Q: The target is an AraC family transcriptional regulator from Clostridia: MKNQKHTVRKVIDYIEEHLEEELNLEQIAEHAGYSRFHLNRIFMDETGGTIHKYVQERRLTMAAEKLVDTDMDITQIAYDVGYQSQQAFSLAFKQVYLCPPGAYRKRGIYQPAKKRIQMHQASCFTVYGVCDRMGGIAA

The starting binder is an antibody Fv, numbered sequentially along each chain: VH: QVQLVQSGAEVKKPGSSVKVSCKASGYTFTDYVISWVRQAPGQGLEWIGGIDPENGKTNYNAKFQGRVTITVDKSTTTAYMELSSLRSEDTAVYFCARRSLLGPSNAMDVWGQGTTVTVSS VL: DIQMTQSPSSLSASVGDRVTITCKASQSIYLVLAWYQQKPGKAPKFLIYAASKLHSGVPDRFSGSGSGTDFTLTISSLQPEDFATYFCQQGWLYPLTFGQGTKLEIK

Co-folded model of the target and the binder:
Amino acid sequence: MKNQKHTVRKVIDYIEEHLEEELNLEQIAEHAGYSRFHLNRIFMDETGGTIHKYVQERRLTMAAEKLVDTDMDITQIAYDVGYQSQQAFSLAFKQVYLCPPGAYRKRGIYQPAKKRIQMHQASCFTVYGVCDRMGGIAA
Amino acid sequence: QVQLVQSGAEVKKPGSSVKVSCKASGYTFTDYVISWVRQAPGQGLEWIGGIDPENGKTNYNAKFQGRVTITVDKSTTTAYMELSSLRSEDTAVYFCARRSLLGPSNAMDVWGQGTTVTVSS
Amino acid sequence: DIQMTQSPSSLSASVGDRVTITCKASQSIYLVLAWYQQKPGKAPKFLIYAASKLHSGVPDRFSGSGSGTDFTLTISSLQPEDFATYFCQQGWLYPLTFGQGTKLEIK
Repeated sequence: MKNQKHTVRKVIDYIEEHLEEELNLEQIAEHAGYSRFHLNRIFMDETGGTIHKYVQERRLTMAAEKLVDTDMDITQIAYDVGYQSQQAFSLAFKQVYLCPPGAYRKRGIYQPAKKRIQMHQASCFTVYGVCDRMGGIAA
Repeated sequence: QVQLVQSGAEVKKPGSSVKVSCKASGYTFTDYVISWVRQAPGQGLEWIGGIDPENGKTNYNAKFQGRVTITVDKSTTTAYMELSSLRSEDTAVYFCARRSLLGPSNAMDVWGQGTTVTVSS
Repeated sequence: DIQMTQSPSSLSASVGDRVTITCKASQSIYLVLAWYQQKPGKAPKFLIYAASKLHSGVPDRFSGSGSGTDFTLTISSLQPEDFATYFCQQGWLYPLTFGQGTKLEIK
């Protein structure tokens, strides 16, 4: 459990440092020293979601902020947050934000789809005594 | 289990204030916005406002701005809603609700049990 | 503010009936609509988000459709536990607003 939490913290830090770059599950698993399957299981256990979903939602959150706070071209935003085309970006954005990127920009109100996960409170609501004693809770 | 547990019923006089608490458990408190919604007897649902516990940022319905204060205590994972200058038309059940992690939807996926506030002379 | 208007305000139906409730927004809210069920003395229960997506644990007799300004909640075969008041809610702009509710009663 403590080893799993430490591993997940490292994975989150790595993801957050590389959100605007090429990033795939193989690279993340290699960085962490685990198989993709094992790392996804650990990440799911500690965070309640998959790595792929976390990366996607974090990238779309960055994009949503850029849409509201800047006048950058939507195509450039798509590339800046790691999509290979505006088309792929627009489809993913609509899936999460429920509207086209242009409509979101016009709305003018930024909301994160996903916040960076903080491992300071390693899920004190987990069961079976595997909840860490919580130096991190005092955040 | 994800849970929001609210403080008990209140009876208040006009002109006073009420502070309702909402204790969250079973999830990472700072990941979710907390909204407050009220329902007057026989009436529909009315959004009062919300707070992001991570940074304390609030959004209020303009109808209540100036009379409502929404706060959080991260150490106790508790949200509060204080409504001042109470009038008889503020008699309602007050709910806290967690906004979904599908955050841009602003849907409310978990609700507290409600707190009845009665304002009478 | 975005006004949400539900129709009908109330209806009576029998177990096994197909029931349709509509919700109209005063301006486009794209897909940013949720549906709730509320029983007397209880908090609302989350049913549907994104106009059409069922929340976990909601029976598949519930369905939602629509986009833009016109939305529909359908219960395909009414069960005894479905008699309640139903609310739509837009999440597109602040203030968040609800429809006035549709009371579904046993015939």

Where do they meet?

A: All structures and binding effects described here are computed predictions, not measurements. VL Tyr30, Val32, Ala50 and Trp92 cover a largely nonpolar target patch of Leu98, Cys99, Pro100 and Ala103, while VL Trp92 and Leu93 meet target Arg107. VH Pro104 rests against target Tyr97 and Ala113. VH Asn106 and VL Tyr94 hydrogen-bond to target Gln111, and VH Asp52 and Glu54 form salt bridges with target Lys115.

Q: What do VH T30I, VH P104L and VL Y30F do in the first trial?

A: Predicted affinity falls, so the starting design remains the parent. VH residue 30 still only grazes target Lys115, VH Leu104 adds target Val96, and VL Phe30 keeps tyrosine's partners. The binder shifts, bringing VL Leu31 against target Leu98. These contacts don't explain the loss.

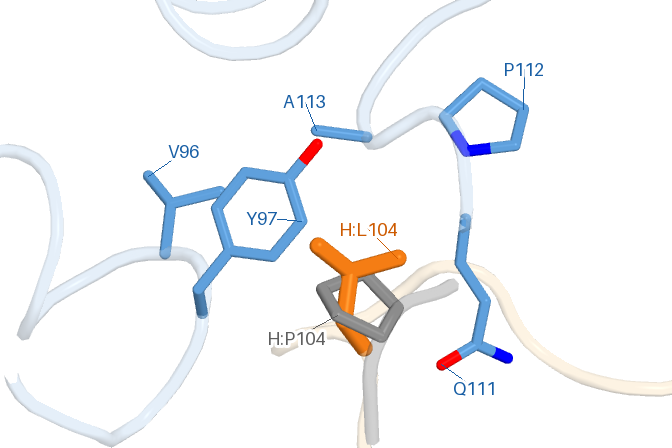
VH P104L near target Val96, Tyr97 and Ala113, with the old side chain gray, the new one orange and target residues blue. Here and below, any dashes link polar atoms that lie close in one sampled model; the text follows the consensus of the predictions, so the two can differ.

Q: How about VH G26K with VH S105W?

A: Predicted binding is essentially unchanged, and neither mutation is kept. VH Lys26 gains a backbone hydrogen bond with target Ala139. VH Trp105 lies against target Tyr97 and Ala113, whereas serine merely brushes target Leu98. Added contact need not bring a benefit.

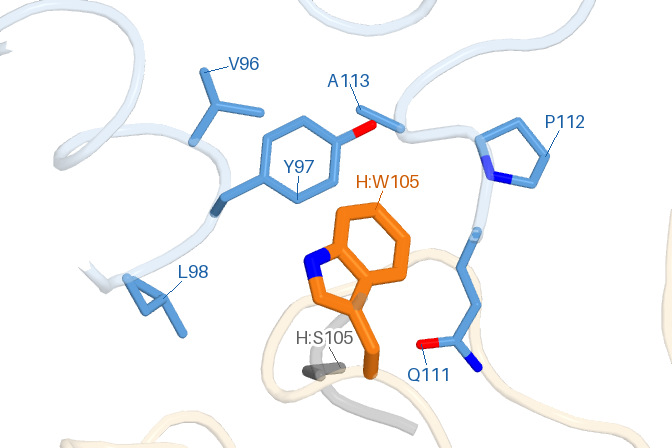
VH S105W near target Tyr97, Leu98 and Ala113.

Q: What happens with VL Y30D, L31V and V32I?

A: Predicted affinity falls sharply. No reliable bound arrangement emerges, so the new contacts are unknown. Aspartate replaces a ring covering target Cys99, Pro100 and Ala103, and burying a charge there would probably be costly, though the other mutations may contribute.

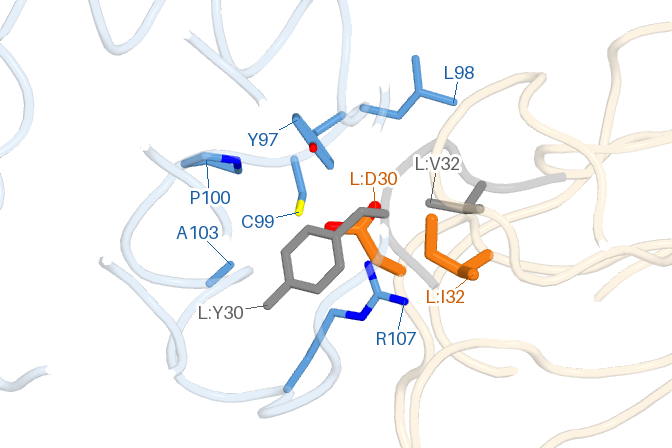
VL Y30D and V32I near target Leu98, Cys99, Pro100 and Ala103.

Q: And VH P104I alone?

A: Predicted binding stays about level, and the parent stands. Isoleucine keeps target Tyr97 but loses Ala113. VL Trp92 gains target Ala103 while VL Leu93 leaves target Arg107, so gains and losses may cancel.

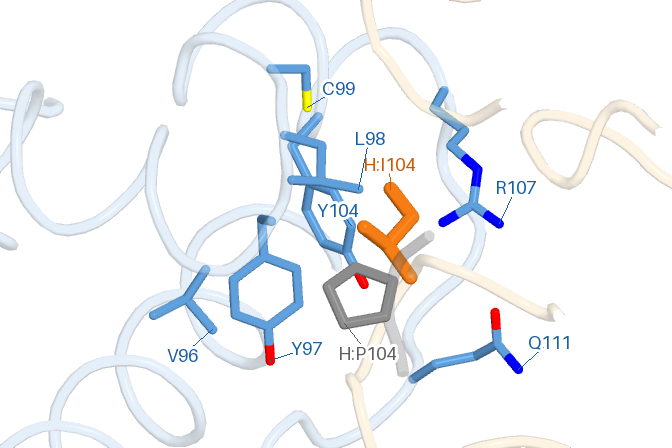
VH P104I near target Val96, Tyr97 and Leu98.

Q: What comes of VH D31F, VH N106G and VL L31S?

A: Predicted binding is greatly reduced, and the binder cannot be placed with confidence. In the parent, both residues numbered 31 make little or no contact, whereas VH Asn106 hydrogen-bonds to target Gln111. Glycine removes that side chain and may loosen the loop, but this trial doesn't isolate it.

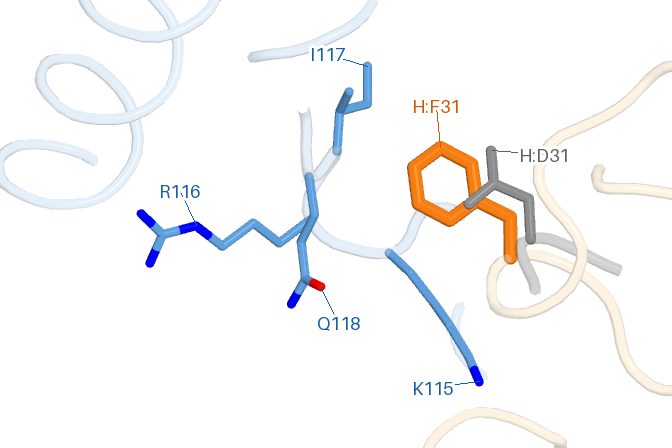
VH D31F near target Lys115, Arg116, Ile117 and Gln118.

Q: What about VH T28I, VH G103P and VL V32L?

A: Predicted affinity rises, and this becomes the parent. VH Pro103 settles against target Leu98, whereas glycine only skims target residues 111 to 113. VL Leu32 retains the Leu98 contact, and VH residue 28 still lacks a stable partner. As the binder shifts, VL Leu31 reaches target Leu98, VH Leu102 target Glu57, and VH Pro104 target Val96, although VL Leu93 leaves target Arg107. Better burial of Leu98 is a plausible reason, but no single mutation can be credited.

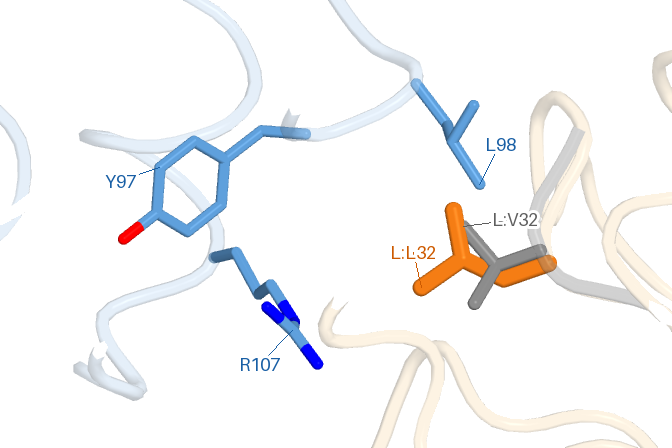
VL V32L near target Tyr97, Leu98 and Arg107.

Q: On that parent, what do VH Y27T, VL A50M and VL G91Y do?

A: They bring a large fall in predicted affinity. VH residue 27 stays off the target, VL Met50 still meets target Leu98, and VL Tyr91 keeps its backbone hydrogen bond to target Arg107. However, VH residues 102 to 104 lose their newly gained contacts, with Pro104 moving onto target Leu98. The bulkier VL side chains may displace that loop.

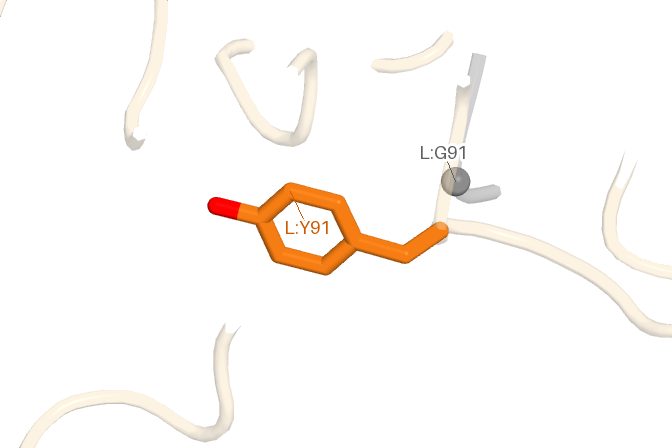
VL G91Y, with no target residue near enough to draw.

Q: And VH L101P by itself?

A: Predicted binding is improved, and the mutation is carried forward. Proline gives up leucine's contact with target Ala113, and VL Gly91 loses its hydrogen bond to target Arg107, so contacts don't account for the gain. Proline restricts the backbone and may hold CDR-H3 in a suitable shape.

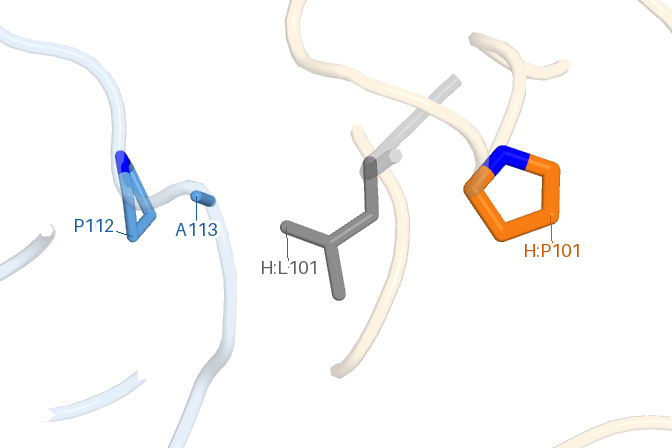
VH L101P near target Pro112 and Ala113.

Q: How do VH F29I, VH P104S and VL L31V fare?

A: Predicted affinity falls. VH Ser104 hydrogen-bonds to the backbone of target Tyr97 but loses Val96 and Ala113. VH residue 29 remains out of contact. VL Val31 still touches target Leu98, but VH Pro103, VL Leu32 and VL Ala50 leave it. The new polar bond probably cannot repay the lost nonpolar packing.

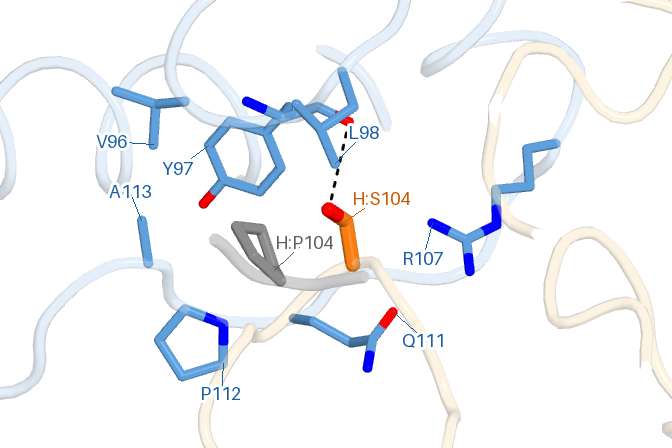
VH P104S near target Val96, Tyr97 and Ala113.

Q: What about VL Y30F with VL L32I?

A: Predicted binding is reduced. Both residues keep their target partners, though the binder shifts and VH Glu54 no longer lies closely against target Lys115. The missing hydroxyl or the altered branching could matter, but the contacts don't say which.

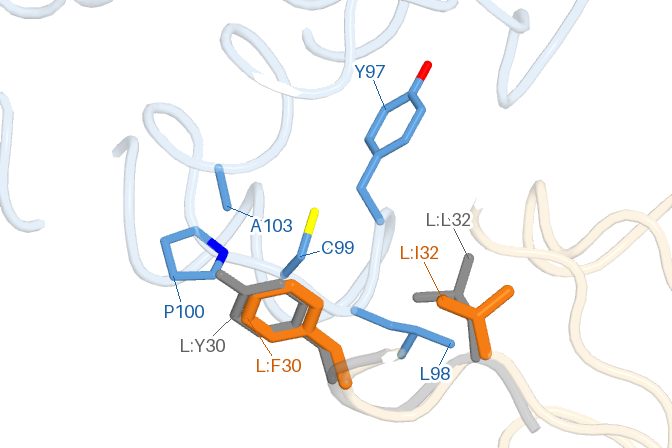
VL Y30F and L32I near target Leu98, Cys99, Pro100 and Ala103.

Q: And VH E54F, VH R99H and VL W92Y?

A: Together they lower predicted affinity. VH Phe54 cannot form glutamate's salt bridge with target Lys115, and VH His99 loses a faint contact with target Gln111. VL Tyr92 holds target Arg107, now joined by VL Leu93, but its smaller ring misses target Cys99 and Ala103. Lost charge pairing and lost coverage are both plausible causes.

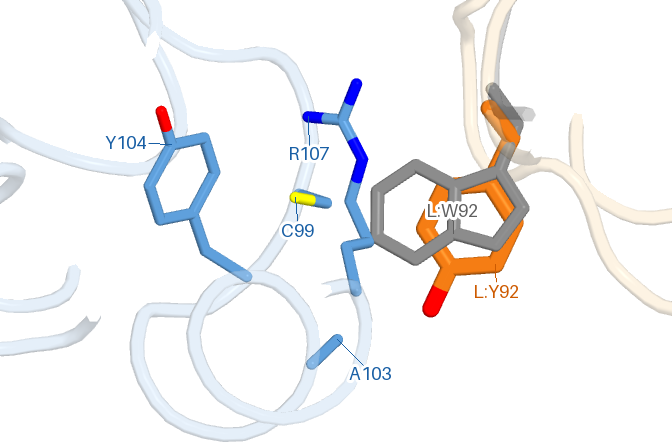
VL W92Y near target Cys99, Ala103 and Arg107.

Q: What does VH D52G do alone?

A: Predicted binding hardly changes, and the parent keeps aspartate. This position's salt bridge with target Lys115 disappears, as does VH Glu54's packing there, while VL Leu93 gains target Arg107. The bridge seems dispensable, perhaps because water competes for both charges.

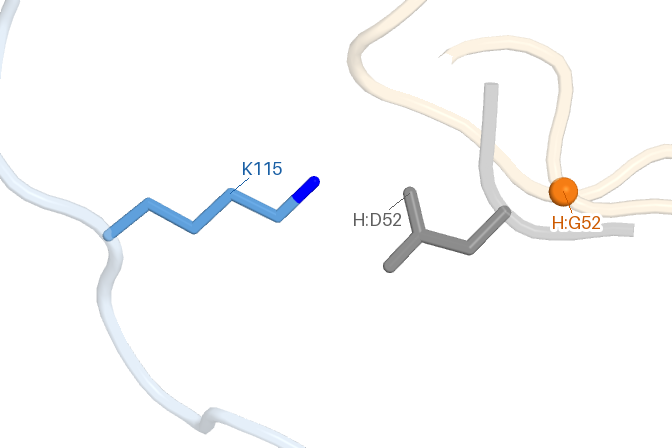
VH D52G near target Lys115.

Q: How about VH I28T, F29I and D31F?

A: Predicted affinity falls. VH Asp31 forms a salt bridge with target Arg133 in this parent, and phenylalanine trades it for contact with target Thr126. VH Thr28 loses a light touch on target Phe125, and VH residue 29 still has no partner. The trade may be unfavorable, or CDR-H1 may change shape.

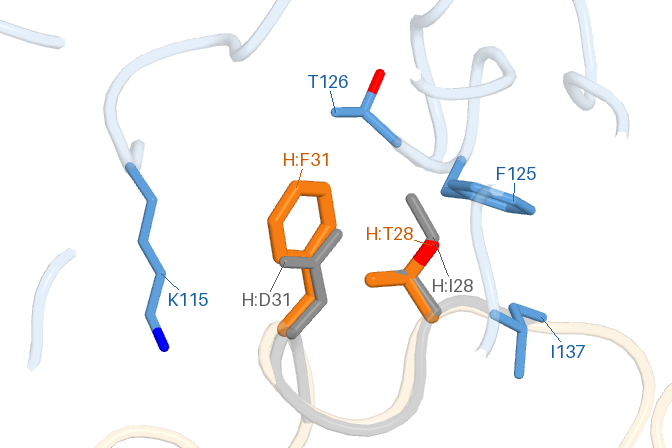
VH I28T and D31F near target Phe125 and Thr126, with the old binder overlaid on the new pose.

Q: What follows from VH S105P?

A: Predicted binding is reduced. Serine's glancing contact with target Leu98 goes, VH Pro103 also leaves Leu98, VH Pro104 leaves target Ala113, and VH Glu54 loosens against target Lys115. Proline here probably imposes a backbone shape that misplaces its neighbors.

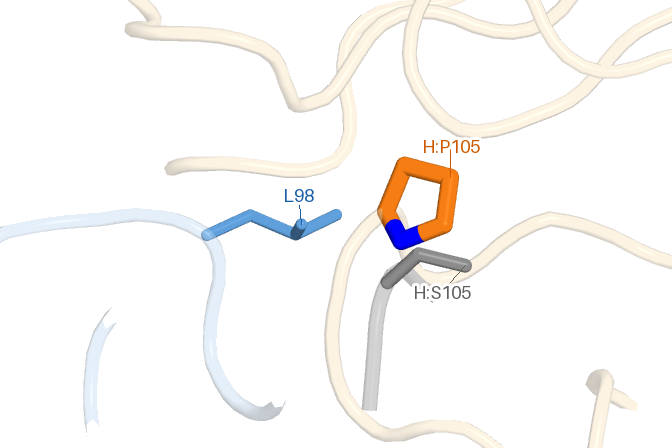
VH S105P near target Leu98.

Q: And VH R99H with VH S100P?

A: Predicted affinity rises, making this the parent. Neither new residue holds a target contact: arginine's slight touch on target Gln111 disappears, and VL Leu31 leaves target Leu98. The benefit may therefore come from loop shape, though the two mutations' shares are unresolved.

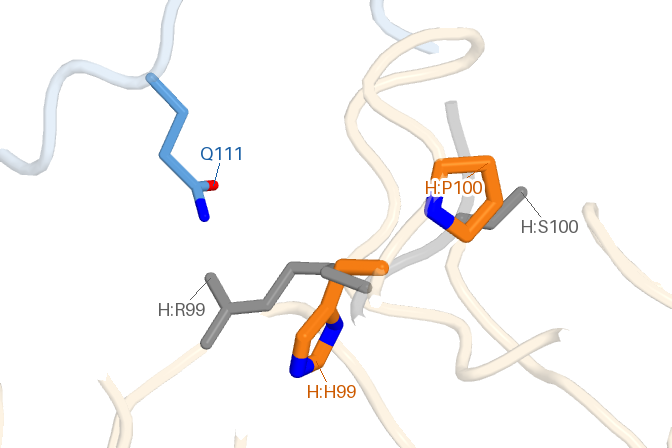
VH R99H and S100P near target Gln111.

Q: What happens with VL Y30F and L32A?

A: Predicted affinity falls steeply. VL Phe30 keeps tyrosine's partners, but VL Ala32 no longer reaches target Leu98. CDR-H3 rearranges, with VH Leu102 leaving target Ala113, VH Pro103 leaving target Leu98, and VH Pro104 trading target Val96 for Leu98. Y30F with L32I costs less, albeit on an earlier parent, suggesting that VL position 32 needs bulk.

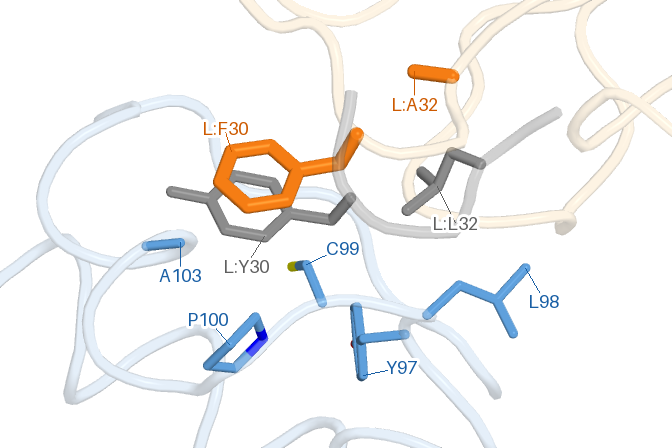
VL Y30F and L32A near target Leu98, Cys99, Pro100 and Ala103.

Q: And VH P104W?

A: Predicted binding is much reduced. Proline fits against target Val96, Tyr97 and Ala113, whereas tryptophan finds no lasting contact and the binder shifts. The indole is probably too large for this spot.

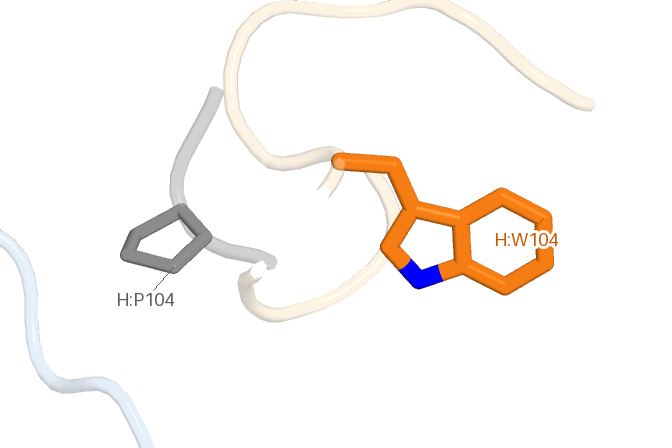
VH P104W, with the old binder overlaid on the new pose and no target residue near enough to draw.

Q: Which design is best overall?

A: The one carrying VH T28I, R99H, S100P, L101P and G103P with VL V32L. Its interface is confidently modelled, and its predicted binding is greatly improved over the start: VH: QVQLVQSGAEVKKPGSSVKVSCKASGYIFTDYVISWVRQAPGQGLEWIGGIDPENGKTNYNAKFQGRVTITVDKSTTTAYMELSSLRSEDTAVYFCARHPPLPPSNAMDVWGQGTTVTVSS VL: DIQMTQSPSSLSASVGDRVTITCKASQSIYLLLAWYQQKPGKAPKFLIYAASKLHSGVPDRFSGSGSGTDFTLTISSLQPEDFATYFCQQGWLYPLTFGQGTKLEIK

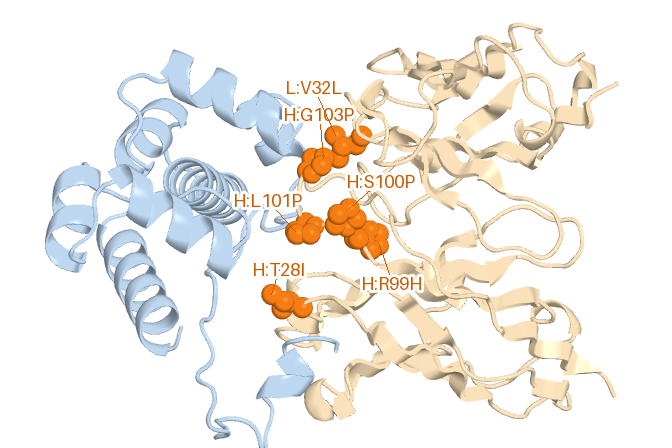
The final complex, with the target pale blue, the binder pale orange and side chains that differ from the start as orange spheres.

Q: What does this target want from a binder?

A: The predictions favor snug nonpolar cover around target Leu98, supplied by VH Pro103, VL Leu32 and a small VL Ala50. Alongside, compact VH Pro104 fits target Val96, Tyr97 and Ala113, with VH Leu102 also meeting Ala113. The aromatic VL Tyr30 and Trp92 together cover target Cys99, Pro100, Ala103 and Arg107.

The favored design also retains VH Asn106 and VL Tyr94 as hydrogen-bond partners for target Gln111, and acidic VH Glu54 for target Lys115, while VH Asp52 appears optional. The backbone of VH Gly26 and Tyr27 pairs with the target's tail at Ala138 and Ala139.

Proline is favored at VH 101 and, alongside other mutations, at 100 and 103, probably for loop shape. The predictions disfavor proline at VH 105 and tryptophan at VH 104. Combined mutations argue, less directly, against replacing VL Tyr30, shrinking VL 32 or 92, or enlarging VL 50 and 91.